User: What is the target?

Model: It is a cupredoxin domain-containing protein from Sphaerotilaceae, and the sequence may cover just one domain. The binder is a nanobody.

User: Here are the sequences.

Target: MRRPVSWRRAAALLTLLMAPLGACRAELPGALLVLQNGRISPAQLELPAGQRLKLRLQNKGPGPIEFENLDLRIEKVLAEGGESFVVLAPMRPGRYRFVDEFHPDTGVFDLVIR

Starting nanobody: QVQLVESGGGLVQPGGSLRLSCAASGFTISGYHIGWFRQDPGKEREFVAALGDNLGIRAYADSVKGRFTISRDNAKNTLYLQMNNPKPEDTAVYYCARANTGGAIVLPSYFDYWGQGTQVTVSS

Predicted complex (target, then binder):
Amino acid sequence: MRRPVSWRRAAALLTLLMAPLGACRAELPGALLVLQNGRISPAQLELPAGQRLKLRLQNKGPGPIEFENLDLRIEKVLAEGGESFVVLAPMRPGRYRFVDEFHPDTGVFDLVIR
Amino acid sequence: QVQLVESGGGLVQPGGSLRLSCAASGFTISGYHIGWFRQDPGKEREFVAALGDNLGIRAYADSVKGRFTISRDNAKNTLYLQMNNPKPEDTAVYYCARANTGGAIVLPSYFDYWGQGTQVTVSS
């Protein structure tokens, strides 16, 4: 008994190799600023120029804060226990001062861009 | 096993300088936020300075900015604190610590590994 010969078409298997995305996720450089008892900690950050920076803000109180740099057009008001953030565009070398306007004598934060 | 070992403490005169070292083992120092805290007897640990992970962010307490410099040597897996122009109020036990999460560089509760500390005494 003669069996029929079937032609198997060669299927070109195109395997698309996808690089793992999770290991290459770019996170913004960042820092947590704790505002408490009229002070900002850390009081100074230093980083290289040309980087975006995320500043996370946590108001531990007592009372409200206003994290502000008018030259950069940044103004964040937080009630006690409030949290927020700002994202800064890459900046030129220099010293940039932020003030908590509810505690202007003590609530100072300096960002130093080298 | 994660370990942090401080060294370089001692007696220093005001206006002098001292460099503290923190040798890290069990992890790669450049992959973590790592920093210095200090403690007077009977007080809580106080943030001094911290270095962010791979991006070179350096953070300082108000009391030390302009005088102290934090740095690291990745080849030696070692963190440094250069203490210039020390003052008597800088007298304390200095601790090296590694954060347990990113971005939490000023609160002791965010640090899960601590060294044993090194005494720094600034004579009056």
């Amino acid at each position: 008994m003669r069996r029929p010969v079937s032609w198997r078409r060669a299927a070109a298997l195109l395997t698309l190799l996808m690089a793992p995305l999770g290991a290459c996720r770019a996170e913004l450089p960042g820092a947590l600023l704790v505002l408490q008892n009229g002070r900002i900690s850390p009081a100074q950050l230093e980083l290289p120029a040309g980087q975006r920076l995320k500043l996370r803000l946590q108001n531990k109180g007592p009372g409200p804060i206003e994290f502000e740099n008018l030259d950069l057009r940044i103004e964040k008001v937080l009630a006690e226990g409030g949290e927020s953030f700002v994202v800064l565009a890459p900046m030129r070398p220099g010293r940039y001062r932020f003030v908590d306007e509810f505690h202007p004598d003590t609530g100072v934060f300096d960002l130093v861009i080298r | 096993q994660v370990q942090l070992v401080e060294s370089g403490g001692g007696l220093v005169q005001p206006g002098g300088s001292l460099r503290l070292s923190c040798a890290a083992s069990g992890f790669t120092i450049s992959g973590y936020h790592i920093g210095w805290f200090r403690q007077d007897p009977g007080k809580e640990r106080e943030f001094v300075a911290a270095l962010g992970d791979n991006l070179g962010i350096r953070a300082y307490a108000d009391s030390v900015k302009g005088r102290f410099t934090i740095s690291r040597d990745n080849a030696k897996n070692t963190l440094y604190l250069q203490m210039n122009n020390p003052k008597p109020e800088d007298t304390a036990v200095y601790y090296c610590a590694r954060a347990n999460t990113g971005g939490a560089i000023v609160l002791p509760s965010y640090f899960d590994y601590w060294g044993q500390g090194t005494q720094v005494t600034v004579s009056s």

Where is the site?

Model: It centers on target residues S41 to E46, mostly strand, with P29 and V34 also involved. The nanobody's R58 and Y60 form backbone hydrogen bonds along that stretch, its F47 rests on target P42, and its K65 makes a salt bridge with target D110. Numbering is sequential along each chain, with no antibody scheme. All structures and outcomes here are computed, not measured. Each variant is compared with the baseline, the best design so far.

User: What about R to K at position 58 with V to I at position 106?

Model: R58, in CDR2, has a backbone hydrogen bond with target E46, and V106, in CDR3, packs against target V34, S41 and P42. The pair is expected to hurt. Both new residues keep those contacts, but the nanobody's L107 loses target V34. The larger isoleucine may displace its neighbor, though neither mutation is isolated.

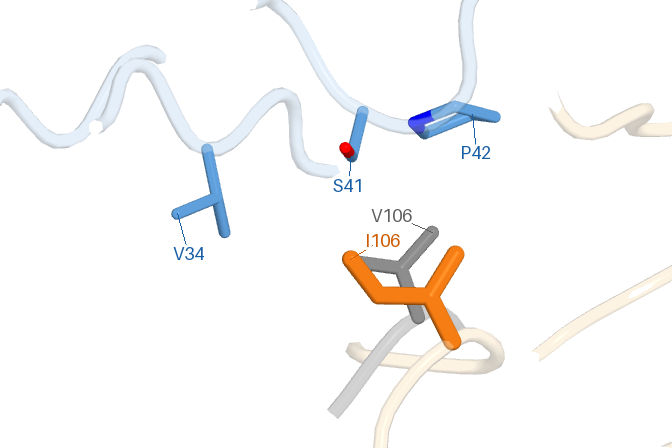
V to I at position 106 beside target V34, S41 and P42, with the old side chain gray, the new one orange and target residues blue. Only one of the repeated predictions is pictured each time, with dashes for its possible hydrogen bonds; some don't hold up in repeat predictions, and the text doesn't count them.

User: And A to M at position 59?

Model: A59, in CDR2, rests on target P42. Methionine is predicted to be damaging. It reaches target L45 too, and the nanobody gains contacts with target E46, G30 and A31, but V106 loses target V34. The extra bulk may disturb the fit despite those gains.

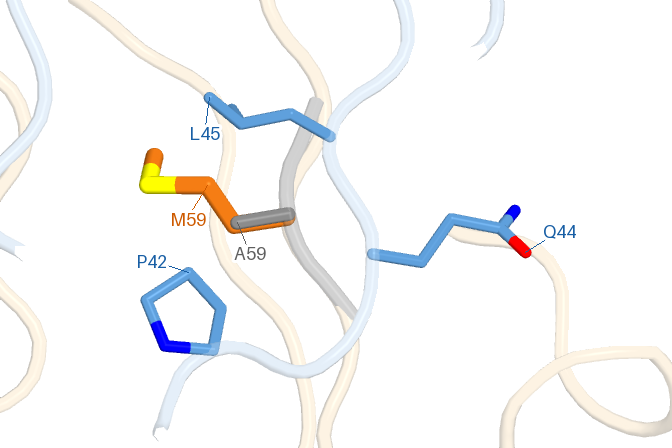
A to M at position 59, with target P42, Q44 and L45.

User: How does R to S at position 58 fare?

Model: The arginine bonds to target E46 through its backbone. Serine is expected to hurt badly, and no reliable binding pose emerges. Since serine could make the same backbone bond, the side chain probably matters, perhaps through its positive charge near E46.

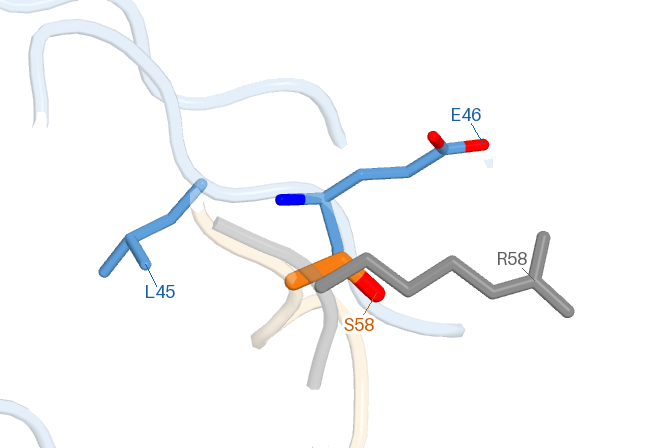
R to S at position 58, overlaid on the baseline pose near target L45 and E46.

User: Take R to F at position 58 with G to T at position 103.

Model: R58 pairs with target E46, while G103, in CDR3, only grazes target L32 and R56. This variant is predicted to be very damaging, leaving the complex unresolved. Losing arginine could be enough, but the threonine may contribute.

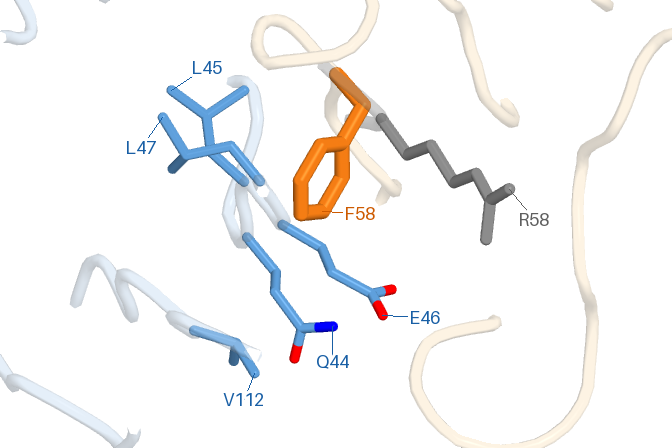
R to F at position 58, placed on the baseline pose beside target Q44 to L47 and V112.

User: What of I to W at position 57 with V to K at position 106?

Model: I57, in CDR2, lightly touches target P29, G30, L45 to L47 and L53. V106 lies against target V34, S41 and P42. Together the mutations are expected to hurt severely, with no trustworthy pose. Tryptophan may be too large, or lysine's charge may suit a mostly nonpolar patch poorly.

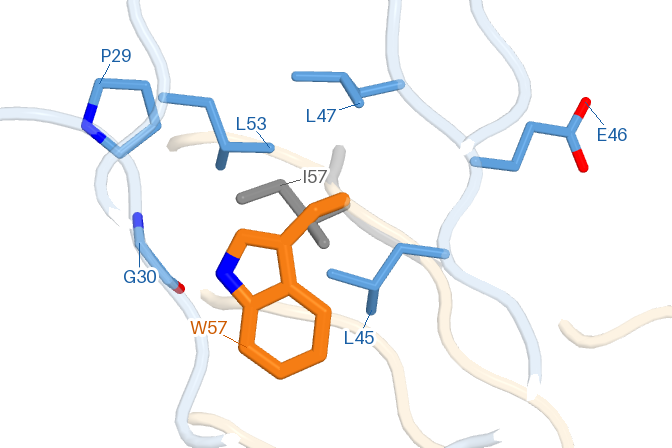
I to W at position 57, overlaid on the baseline pose among target P29, L45, L47 and L53.

User: And A to N at position 59?

Model: The alanine sits against target P42. Asparagine is predicted to be highly damaging, and the nanobody finds no convincing placement. Taken with methionine, this suggests a tight spot that prefers a small, nonpolar side chain.

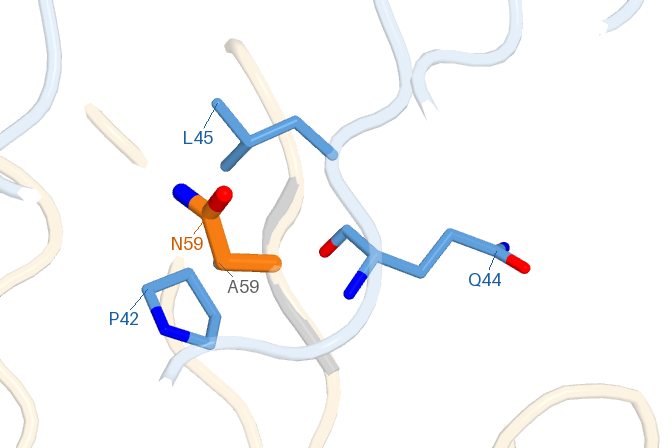
A to N at position 59, set on the baseline pose by target P42, Q44 and L45.

User: Consider N to T at position 54 with L to P at position 55.

Model: In CDR2, N54 has no stable target contact and L55 packs against target P29. The pair is expected to help, and becomes the baseline. T54 still makes no lasting contact and P55 merely brushes target P48, but the nanobody's R58 now packs against target E46. A change in loop shape may be responsible, and the credit cannot be divided.

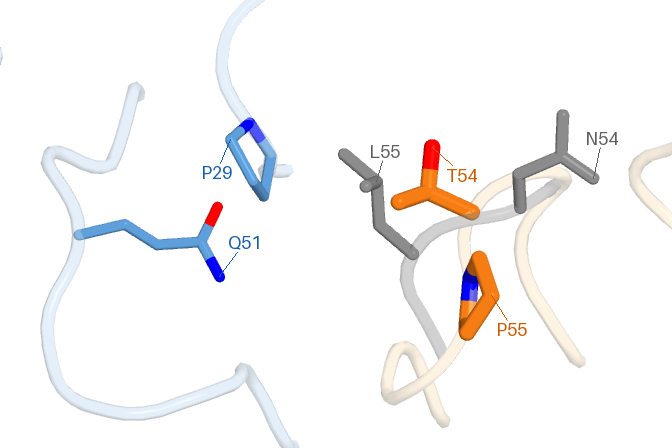
L to P at position 55 and N to T at position 54, with target P29 and Q51.

User: What does I to T at position 57 do?

Model: In this baseline, I57 packs against target P29 and L47. Threonine is predicted to be tolerated, with no real gain, so isoleucine stays. T57 keeps L47 and gives up P29, which suggests that the P29 contact is dispensable.

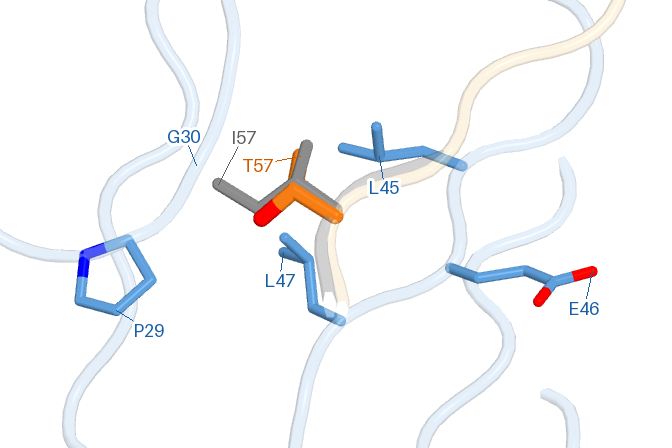
I to T at position 57, near target P29, G30 and L45 to L47.

User: And R to Y at position 58?

Model: R58 both packs against target E46 and bonds to its backbone. Tyrosine is expected to hurt greatly, yielding no dependable pose. A neutral ring apparently cannot replace a flexible, positive side chain beside that glutamate.

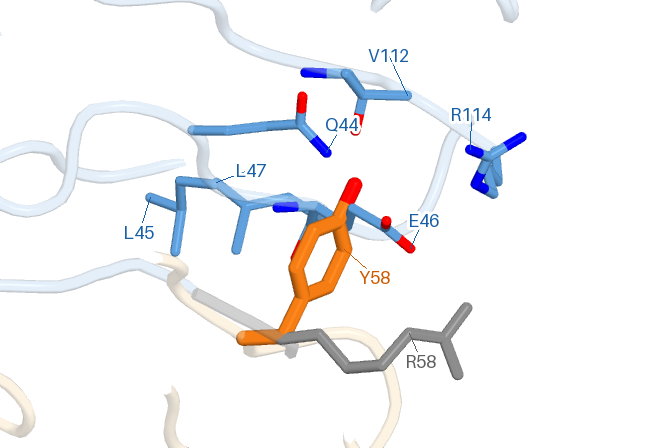
R to Y at position 58, overlaid on the baseline pose near target E46, V112 and R114.

User: How about P to G at position 55 with A to M at position 104?

Model: P55 just brushes target P48, and A104, in CDR3, scarcely reaches target L32. This variant is predicted to be advantageous and is carried forward. The pose shifts: G55 hydrogen-bonds through its backbone to target Q51, while M104 packs against target A31 and forms backbone bonds with target G30 and L32. The nanobody's V106 lets go of target S41. Backbone pairing along another target strand plausibly anchors CDR3, though either mutation could drive the gain.

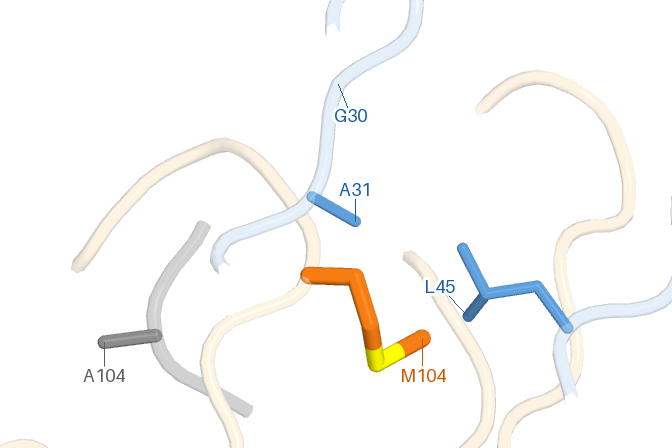
A to M at position 104, with the old nanobody laid onto the new pose by target G30, A31 and L45.

User: What about G to D at position 31?

Model: The nanobody's G31, in CDR1, only skims target R25. Aspartate is predicted to be tolerated, without improving on the baseline, and is not kept. It makes no lasting contact, so its charge probably has little to act on.

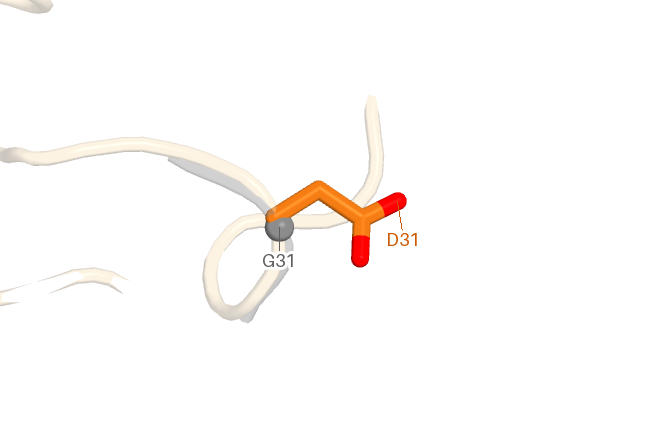
G to D at position 31, with no target residue close enough to draw.

User: And G to K at position 31 with R to Y at position 58?

Model: G31 skims target R25. R58 has its backbone bond, packing and now a salt bridge with target E46, though it also lies near the like-charged target R114. The combination is expected to hurt badly, with no credible pose. Tyrosine alone did similar harm to an earlier baseline, making it the likelier cause.

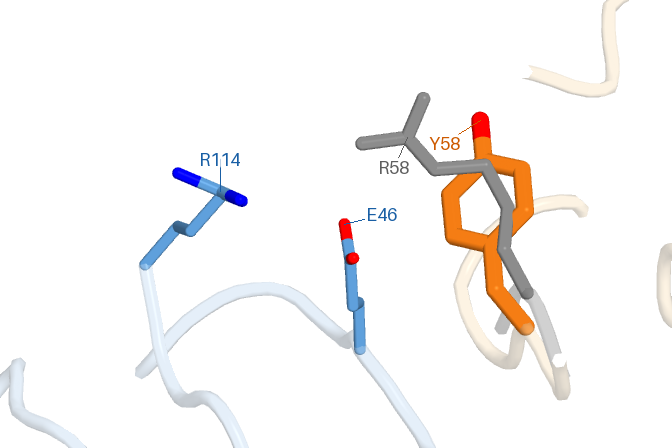
R to Y at position 58, placed on the baseline pose beside target E46 and R114.

User: Take G to R at position 56 with M to Y at position 104.

Model: G56, in CDR2, lightly touches target E46 to P48. M104 rests on target A31 and bonds to the backbone of target G30 and L32. These mutations are predicted to be very damaging. The new arginine packs against target P48 and hydrogen-bonds to target Q51, but Y104 loses the G30 bond and the nanobody's I57 loses target P29. Either bulky replacement may pry the loops out of position.

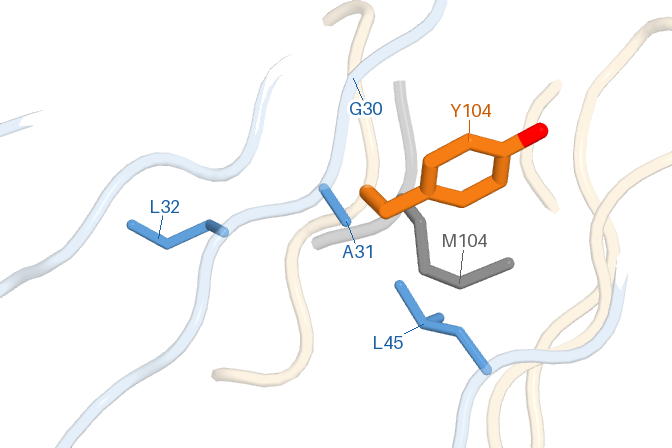
M to Y at position 104, with target G30, A31, L32 and L45.

User: What of G to N at position 55 with M to P at position 104?

Model: G55 has a backbone bond to target Q51, and M104 lies along target G30 to L32. The pair is expected to hurt severely. N55 keeps its bond, but the pose shifts and P104 packs against target L32 and V34 without the backbone pairing. The nanobody's I105 and L107 lose target L32 and V34 respectively, while V106 regains target S41. Proline has no backbone NH to donate, so it is the likelier culprit.

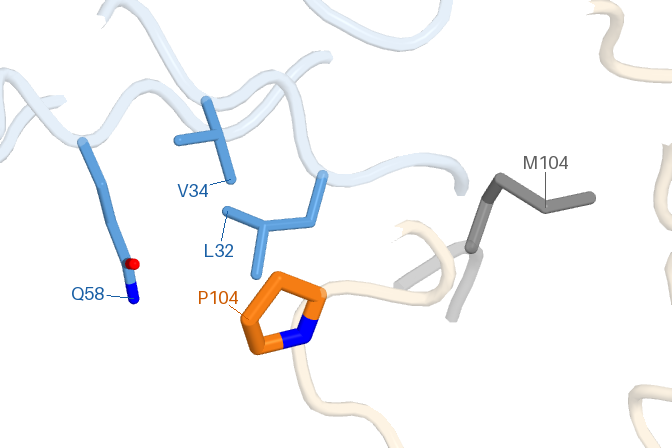
M to P at position 104, with the old nanobody laid onto the new pose near target L32, V34 and Q58.

User: And I to H at position 57?

Model: I57 lies against target P29 and L47. Histidine is predicted to be highly damaging, and no clear pose forms. As threonine is tolerated, the ring's shape seems a better explanation than polarity alone.

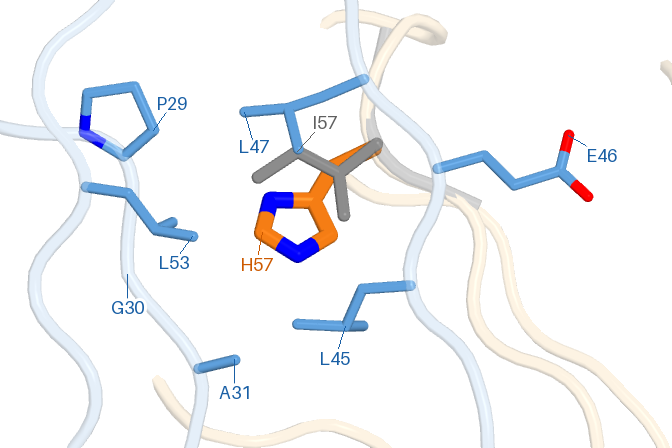
I to H at position 57, overlaid on the baseline pose among target P29, L45, L47 and L53.

User: How does G to S at position 56 fare?

Model: The glycine grazes target E46 to P48. Serine is predicted to be tolerated but no better, so the baseline stands. It packs against target P48, and the nanobody's D62 gains a salt bridge with target R39. There seems to be room for a small side chain, though the added contacts bring no clear benefit.

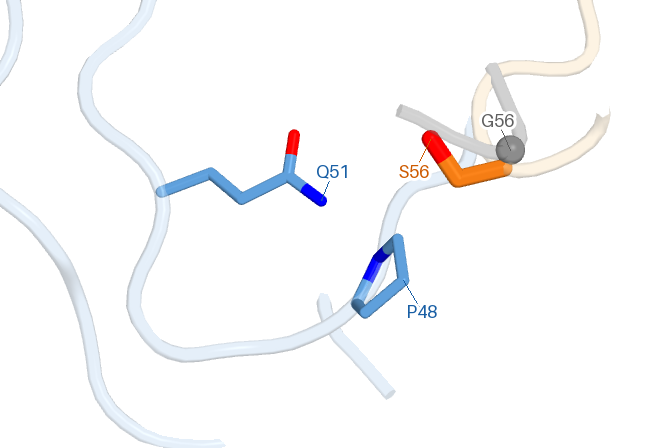
G to S at position 56, beside target P48 and Q51.

User: And I to Y at position 57?

Model: The isoleucine packs against target P29 and L47. Tyrosine is expected to hurt. It keeps both contacts, reaches target L53 and hydrogen-bonds to target Q51, so the contacts do not explain the loss. The result does fit a pattern of rings faring poorly here.

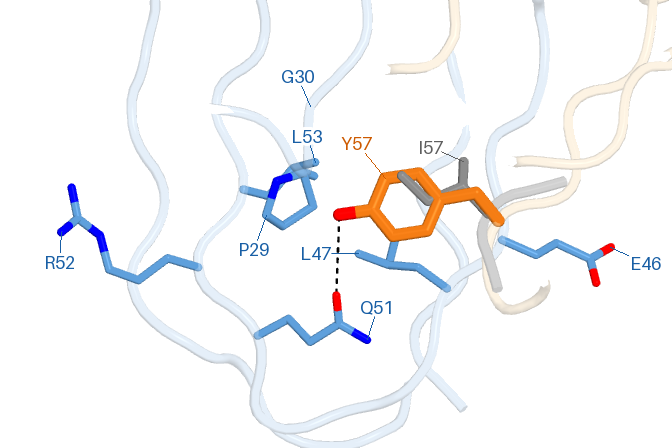
I to Y at position 57, with target P29, L47, Q51 and L53.

User: What about G to D at position 102?

Model: G102, in CDR3, has no stable target contact. Aspartate is predicted to be advantageous, and this variant becomes the baseline. D102 packs against target V5, while the nanobody's I57 loses target P29 and L47. The target's arginine-rich N-terminal region may welcome a negative charge, although D102 shows no salt bridge.

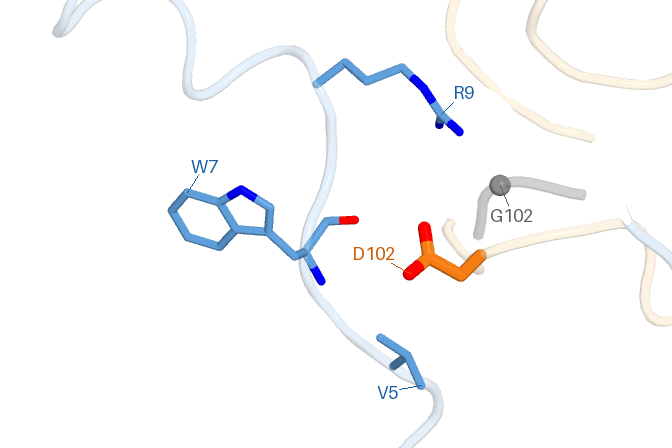
G to D at position 102, near target V5, W7 and R9.

User: And G to D at position 31 on this baseline?

Model: Here G31 has no lasting target contact. Aspartate is again predicted to be tolerated, with no gain, and is not adopted. It stays clear of the target, probably outside the interface. Elsewhere, the nanobody's K65 comes near the like-charged target R95.

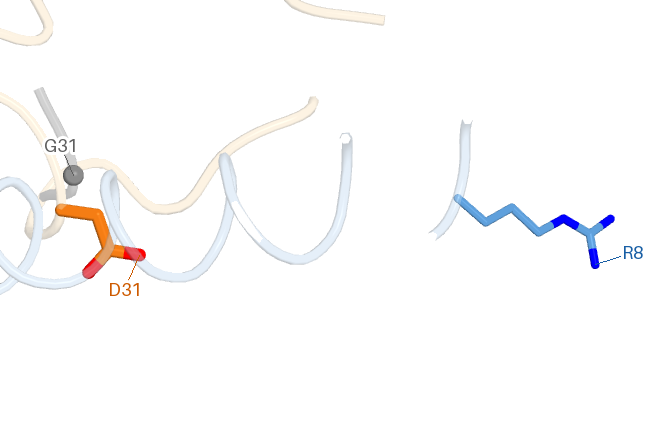
G to D at position 31, with target R8.

User: Which design is best overall?

Model: The one carrying T54, G55, D102 and M104. It is predicted to bind far better than the start, with a confidently modelled interface.

Final nanobody: QVQLVESGGGLVQPGGSLRLSCAASGFTISGYHIGWFRQDPGKEREFVAALGDTGGIRAYADSVKGRFTISRDNAKNTLYLQMNNPKPEDTAVYYCARANTDGMIVLPSYFDYWGQGTQVTVSS

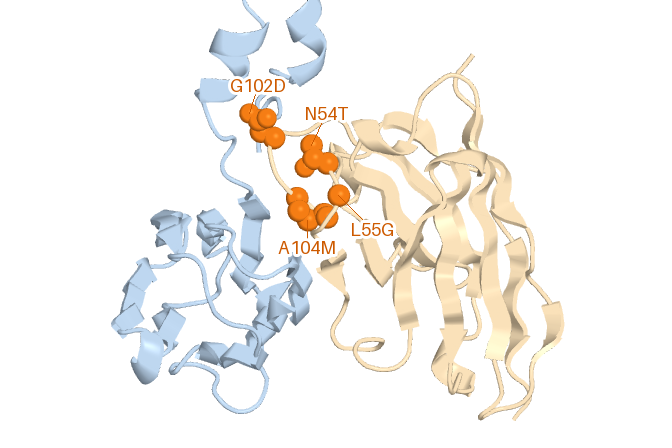
The final complex, with the target pale blue, the nanobody pale orange and side chains that differ from the start as orange spheres.

User: So what does this target want from a binder?

Model: The predictions favor backbone pairing along two stretches: nanobody R58 and Y60 with target A43, Q44 and E46, and nanobody M104 with target G30 and L32. Around these, nonpolar F47, A59 and V106 cover target P42, while I105 and L107 meet target L32 and V34. The nanobody's D62 and K65 form salt bridges with target R39 and D110, though neither is mutated here.

They also favor arginine at position 58, alanine at 59, aspartate at 102, a small residue at 56, and isoleucine or threonine at 57. T54, G55 and M104 are supported only as parts of paired mutations. They disfavor replacing R58, enlarging A59 and putting rings at 57. Variants with proline or tyrosine at 104, or lysine at 106, also fare poorly, although each carries another mutation. Extra contacts alone do not ensure better predicted binding.